# Shaping a minibinder against ParE

The target is plasmid stabilization system protein ParE from Duganella: MTKPYSINVTHRAAAQIQRLAAWWQLNRPAASDAVSIELERAFALLAISPNLGTFARNAKLAGVRRIHLAKIHHHLYYRVRADAVDVLALWHTSRGNAPPV

The starting design is a 94-residue minibinder: SRAERLFQLSLRFLRYVLAGEPDAEAEKVVRDILKKYLGIDEPVEPGKLPISLVKAVVLLWKYLEDKGLTAEEASTAFQRAAGEFVKEEAEKAQ

The two are predicted to dock like this:
């Protein structure tokens, strides 16, 4: 049985998450918890299966992966370490560029 | 094959617990796990797990190990299933 990975959220990613959650609460009140719900699911999946995301070729750092959080229209960028996942960015899918990671 | 059956079971498990897709076999597995390891003998509904996903998956792997599967086999199948599940959810949302 493998151990779940711990999830560490960088200060930059945390700020992006908080900004999106606040925007969602203001602009999508019928689904005000959508950001937290999607991220809880994503973090749980990454803790169990950190390699599920594809490599983000447009990222500057080596080994950066991403997954699509379709319900909130964002990619979650992250990097896997020995026993942890570092969440690096939350980035809107309509943006053509990569986040500065 | 054994790997393909594990993949399909893992994917059905994720669909049941996260997407709320009705599935009588997934439900039976979830109920068996809750009763055997936690003593919970209450009804379950699709998408309404009484424990965290991480705990449920850890117990699923233990359940499968009790049936002769290695931790590596269970983890590999689940990783593949998680990838397919995320792809499916993304296709639904466009």
């Amino acid at each position: 049985m493998t151990k779940p990975y711990s999830i560490n959220v960088t200060h930059r990613a945390a700020a992006q998450i908080q900004r999106l959650a606040a925007w969602w609460q203001l602009n999508r009140p019928a689904a005000s918890d959508a950001v937290s719900i999607e991220l809880e699911r994503a973090f749980a999946l990454l803790a169990i299966s950190p390699n599920l995301g594809t490599f983000a070729r447009n990222a500057k750092l080596a080994g950066v992966r991403r997954i699509h959080l379709a319900k909130i229209h964002h990619h979650l960028y992250y990097r896997v370490r020995a026993d942890a996942v570092d969440v690096l960015a939350l980035w809107h899918t309509s943006r053509g560029n990569a986040p500065p990671v | 094959s054994r790997a393909e059956r594990l993949f399909q079971l893992s994917l059905r498990f994720l669909r049941y617990v996260l997407a709320g897709e009705p599935d009588a076999e997934a439900e039976k597995v979830v109920r068996d796990i809750l009763k055997k390891y936690l003593g919970i003998d209450e009804p379950v509904e699709p998408g309404k797990l009484p424990i965290s996903l991480v705990k449920a998956v850890v117990l699923l792997w233990k359940y499968l190990e009790d049936k002769g599967l290695t931790a590596e086999e269970a983890s590999t199948a689940f990783q593949r299933a998680a990838g397919e599940f995320v792809k499916e959810e993304a296709e639904k949302a466009q």

The site centres on a target helix bearing R41, A44, L45 and I48, flanked by the target's N-terminal segment and its loop residues S49 and L52. The binder meets it with helices 1, 3 and 4. All structures and binding outcomes here come from prediction rather than measurement.

Each step alters the template, the best design so far. Residues belong to the binder unless assigned to the target.

## 1. K62A+E89R

K62 in helix 3 rests against target M1, while E89 in helix 4 grazes target A70 and K71. The binder is altered by K62A+E89R, and its predicted grip loosens. No reliable bound arrangement emerges, so contacts cannot explain the loss.

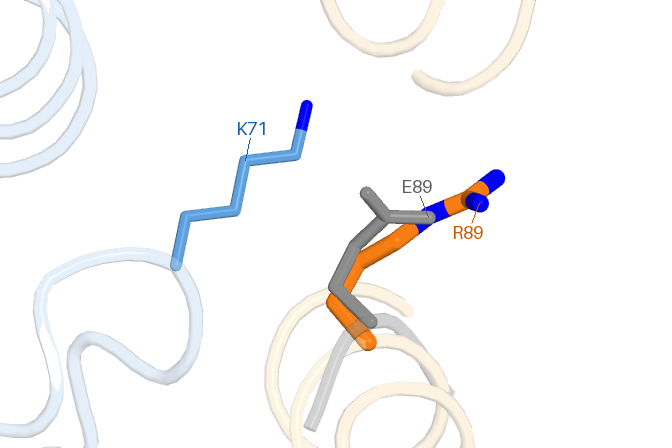
E89R near target K71, with the old side chain gray, the new one orange and target residues blue. Here and below, any dashes link polar atoms that lie close in one sampled model; the description keeps to bonds found in a majority of the models.

## 2. V54S

V54 in helix 3 nestles among target P4, A44 and I48. It would seem that V54S leaves predicted affinity lower. Serine's placement is uncertain, but a smaller, polar side chain probably covers this nonpolar patch poorly.

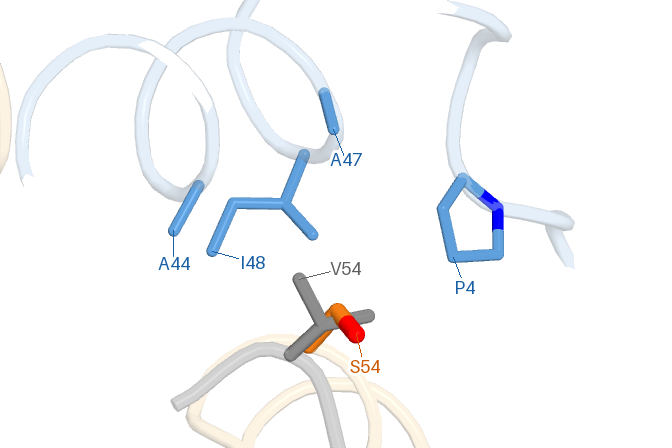
V54S with target P4, A44, A47 and I48.

## 3. W61Y+A71E

W61 in helix 3 covers target M1 and I48, and A71 in helix 4 meets target M1. With W61Y+A71E, the binder likely ranks above the template in predicted binding, and replaces it.

Y61 contacts target T2 and I48, E71 brushes target M1 and T2, and L14 gains target L45. More polar side chains may suit the target's N-terminus, though neither replacement is tested alone.

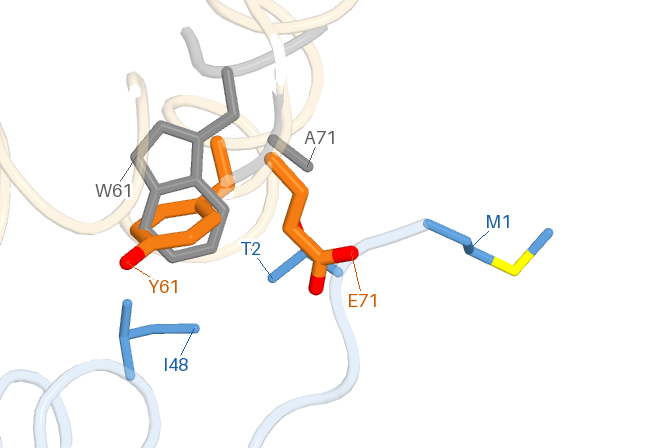
W61Y+A71E with target M1, T2 and I48.

## 4. V58I+F78I

V58 in helix 3 touches target P4 and I48; F78 in helix 4 touches target I48 and S49. Provided V58I+F78I is present, the binder's hold is expected to loosen sharply. The complex is poorly defined. Reshaping both neighbours of target I48 may spoil the fit despite preserving hydrophobicity.

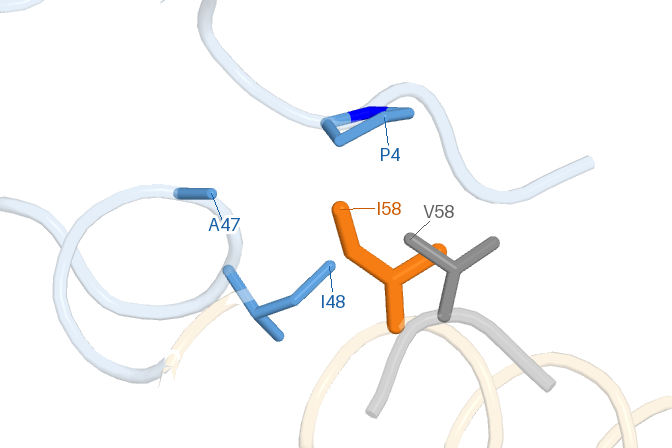
V58I overlaid on the template's pose, with target P4, A47 and I48.

## 5. L14A+L18I

In helix 1, L14 and L18 both lean on target L45, and L18 also meets target R41. Incorporating L14A+L18I is predicted to reduce affinity greatly. No dependable docking results. Alanine's short reach or isoleucine's branching near the backbone could leave target L45 less well covered.

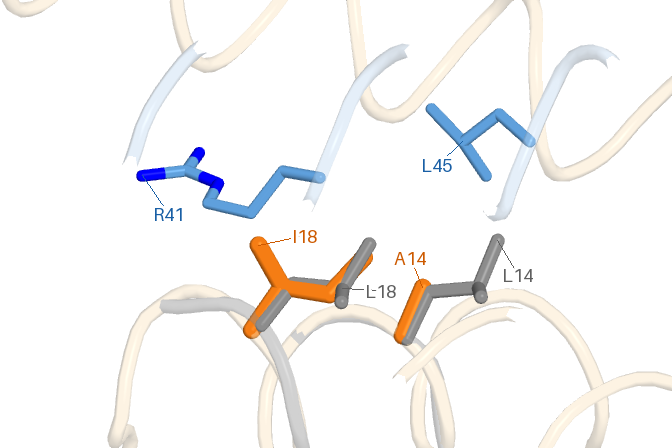
L14A+L18I overlaid on the template's pose, with target R41 and L45.

## 6. Y61W+E89Q

Y61 lies against target T2 and I48, and E89 now forms a salt bridge with target R41. The modelled complex bearing Y61W+E89Q is likely looser than the template's. Its geometry is unresolved. Neutral glutamine cannot keep the salt bridge, but the return of bulky tryptophan may also matter.

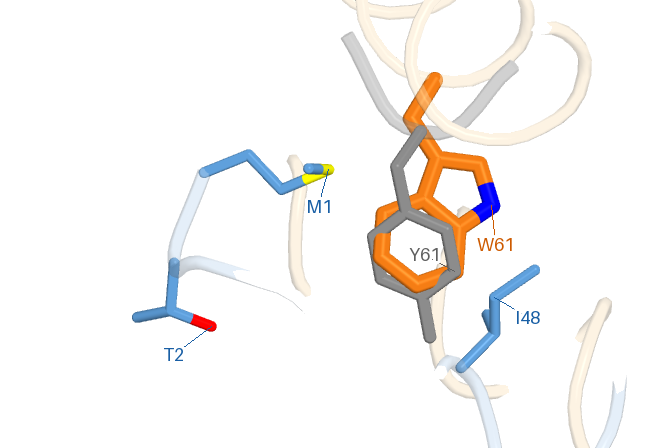
Y61W with target M1, T2 and I48.

## 7. V54N+F85W

V54 contacts target A44, while F85 in helix 4 skims target R41 and L45. The binder receives V54N+F85W, and its computed grip loosens greatly. The new contacts are unknown. As with serine, polarity at 54 is a plausible cost, and the larger ring at 85 may add to it.

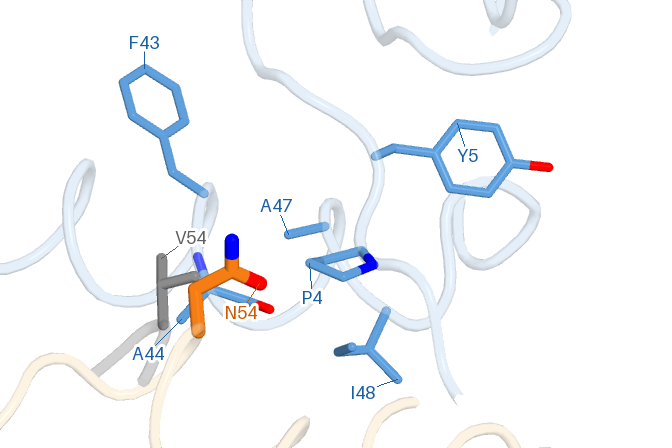
V54N overlaid on the template's pose, near target P4, F43, A44 and I48.

## 8. E65K+F78M+E89Q

E65 in helix 3 hydrogen-bonds to target T2, F78 covers target I48 and S49, and E89 pairs with target R41. It would seem that E65K+F78M+E89Q leaves predicted affinity much lower. The binder cannot be placed reliably. Losing two interacting carboxylates may hurt, although the methionine's share cannot be separated.

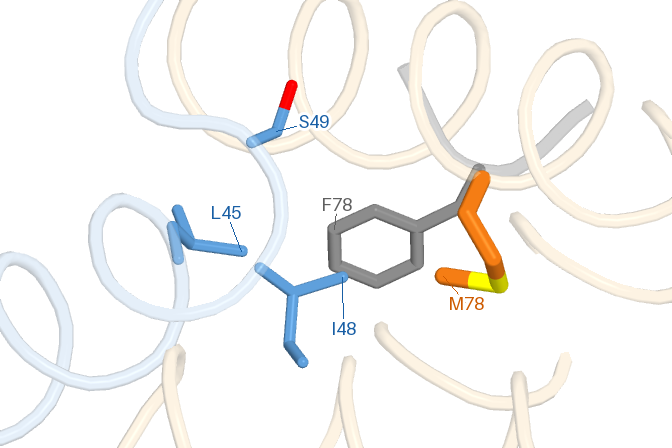
F78M overlaid on the template's pose, with target L45, I48 and S49.

## 9. A82R+E89D

A82 in helix 4 sits against target L52, and E89 bridges to target R41. With A82R+E89D, the binder likely ranks far below the template in predicted binding. No clear binding mode appears. Arginine may be too large here, while aspartate keeps glutamate's charge but has less reach.

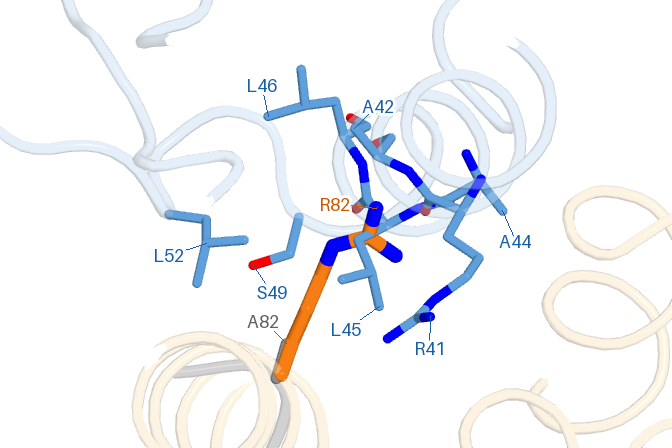
A82R overlaid on the template's pose, near target R41, L45, S49 and L52.

## 10. A82V

A82 offers target L52 only a methyl group. Provided A82V is present, the binder's hold is expected to loosen. Valine's contacts are uncertain, but this lone replacement suggests that position 82 has little spare room, or benefits from alanine's stronger preference for helices.

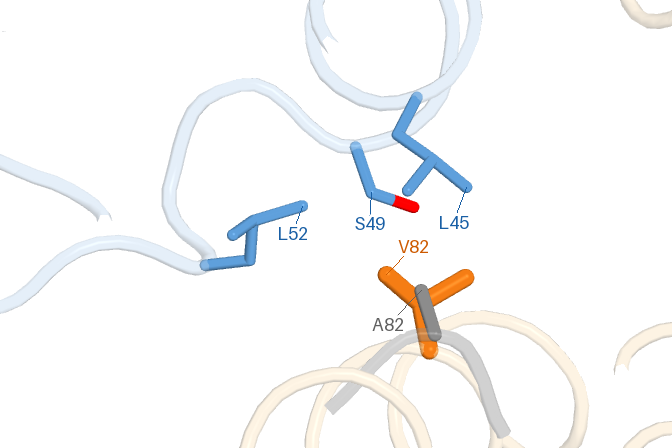
A82V with target L45, S49 and L52.

## 11. Q79E

Q79 in helix 4 makes only glancing contact with target S49, N51 and L52. Incorporating Q79E is predicted to boost affinity, and the variant becomes the template.

E79 settles against target S49 and N51, hydrogen-bonding to the latter's backbone and side chain. A carboxylate is a strong hydrogen-bond acceptor, which probably explains the gain. Elsewhere, L53 trades target E40 and R41 for target A44 and L45.

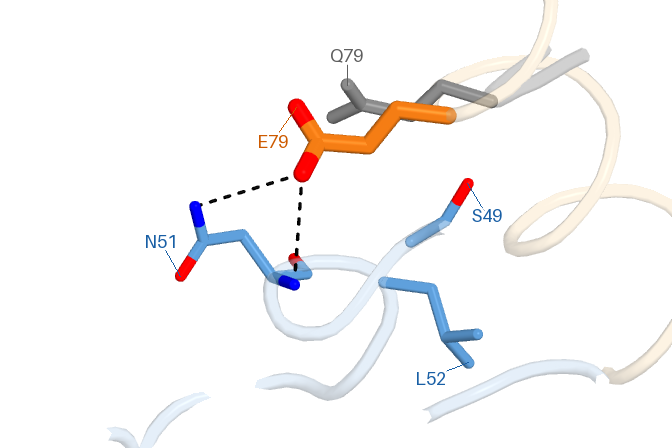
Q79E with target S49, N51 and L52.

## 12. F85R

F85 now just brushes target R41. The modelled complex bearing F85R is likely much looser than the template's. Its arrangement is unclear, but repulsion from target R41 or loss of the ring's packing within the binder could be responsible. A light contact does not make a residue freely replaceable.

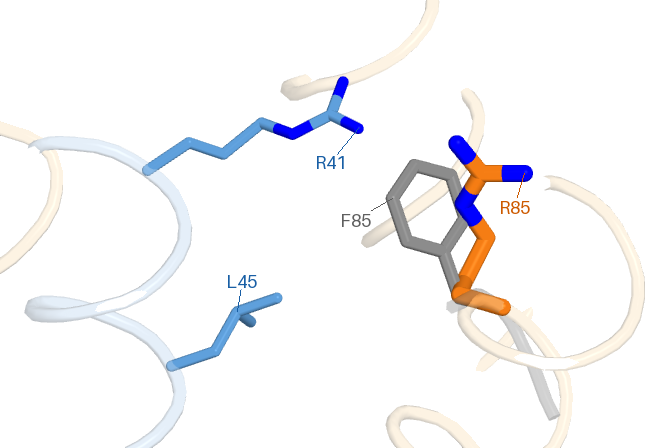
F85R overlaid on the template's pose, with target R41 and L45.

## 13. L53P+F78Q+V86Q

L53 in helix 3 contacts target A44 and L45, and F78 meets target I48. V86 in helix 4 grazes target L45, L52, I67 and H68. The binder is altered by L53P+F78Q+V86Q, and its predicted grip tightens greatly. All three replacements enter the template.

The binder shifts: P53 meets target E40, Q78 retains target I48, and Q86 rests on target L52. V54 gains target F43, V57 gains target A44, and L14 gains target I48, while V54 leaves target P4 and I48. The benefit may come from this reseating, perhaps aided by proline's constrained backbone, but no single replacement can be credited.

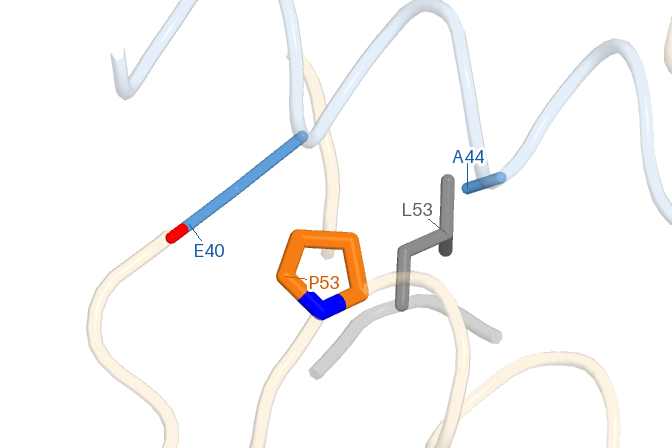
L53P with target E40 and A44, the old binder overlaid on the new pose.

## 14. Y61S+S75A+A82V

Y61 spans target T2, K3 and P4, S75 in helix 4 touches target T2, and A82 now faces target I48. It would seem that Y61S+S75A+A82V leaves predicted affinity far lower.

S61 scarcely reaches target I48, and A75 has no lasting target partner. V82 touches target L45, I48, S49 and L52, but L14 loses target I48. Releasing the target's N-terminal segment is probably costly, and valine's extra contacts may reflect crowding.

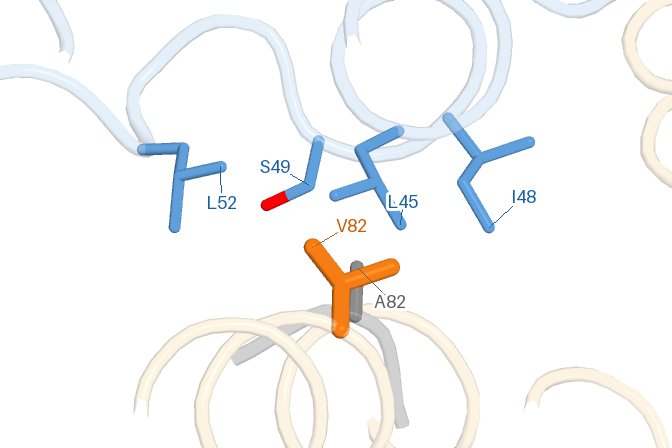
A82V with target L45, I48, S49 and L52.

## 15. V58H+Q86V

V58 rests on target P4, and Q86 on target L52. With V58H+Q86V, the binder likely ranks above the template in predicted binding, and both replacements are kept.

H58 retains target P4 and hydrogen-bonds to the backbone of target Y5. The restored V86 covers target L45 and L52, and V54 gains target I7. The new bond, the better nonpolar match at 86, or both may account for the improvement.

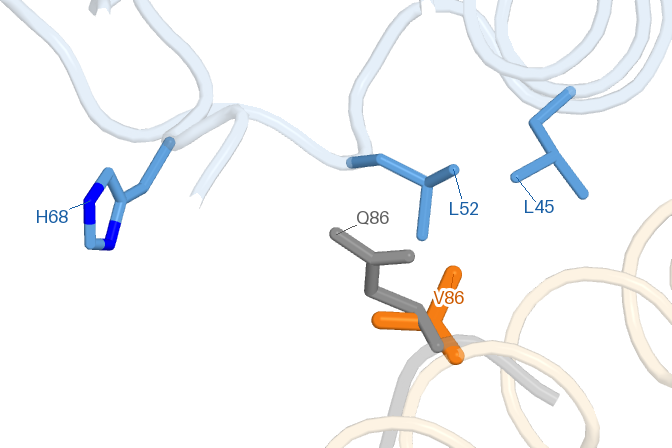
Q86V with target L45, L52 and H68.

## 16. L18E+E89Y

L18 lies against target R41 and L45, while E89 both touches target R41 and pairs with its charge. Provided L18E+E89Y is present, the binder's hold is expected to loosen markedly.

E18 contacts target R41, with a hydrogen bond from its own backbone, but loses target L45. Y89 touches target R41 and K71 and hydrogen-bonds to target E38. These bonds apparently fail to repay the lost salt bridge and leucine packing.

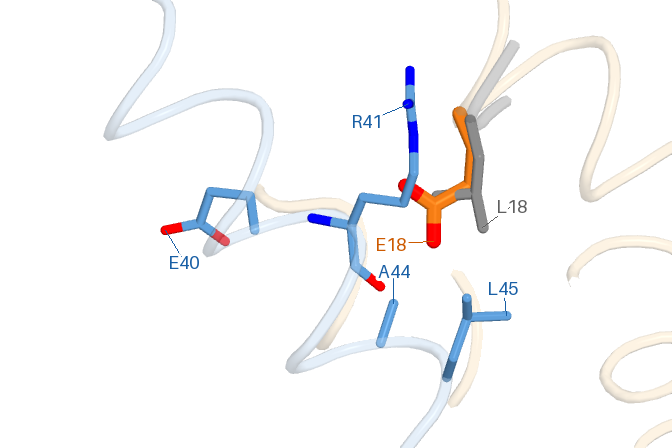
L18E with target E40, R41, A44 and L45.

## What ParE wants from a binder

The best design comes from step 15. It carries L53P+V58H+W61Y+A71E+F78Q+Q79E, has a confidently modelled interface, and is predicted to bind far better than the start.

Its sequence is: SRAERLFQLSLRFLRYVLAGEPDAEAEKVVRDILKKYLGIDEPVEPGKLPISPVKAVHLLYKYLEDKGLTEEEASTAQERAAGEFVKEEAEKAQ

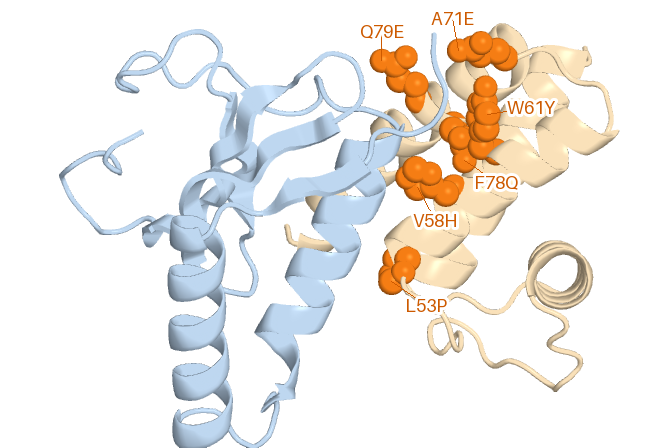
The final complex, with the target pale blue, the binder pale orange and side chains that differ from the start as orange spheres.

The predictions favor a nonpolar centre. L14, L18, V54, V57, A82, F85 and V86 together cover target F43, A44, L45, I48 and L52. Single replacements support valine at 54, small alanine at 82 and phenylalanine at 85. P53 and Q78, against target E40 and I48, are supported only in combination.

Around that centre, the predictions favor rings at 58 and 61 along the target's N-terminal segment, with H58 bonding to its backbone. They also favor glutamate at 79 beside target S49, although its bonds to target N51 do not persist in the final model, and glutamate at 89 opposite target R41.

They disfavor polar residues at 54, extra bulk at 82 and arginine at 85. Variants that replace L18 or E89, or shrink Y61 to serine, also fare worse in prediction, though always alongside other replacements.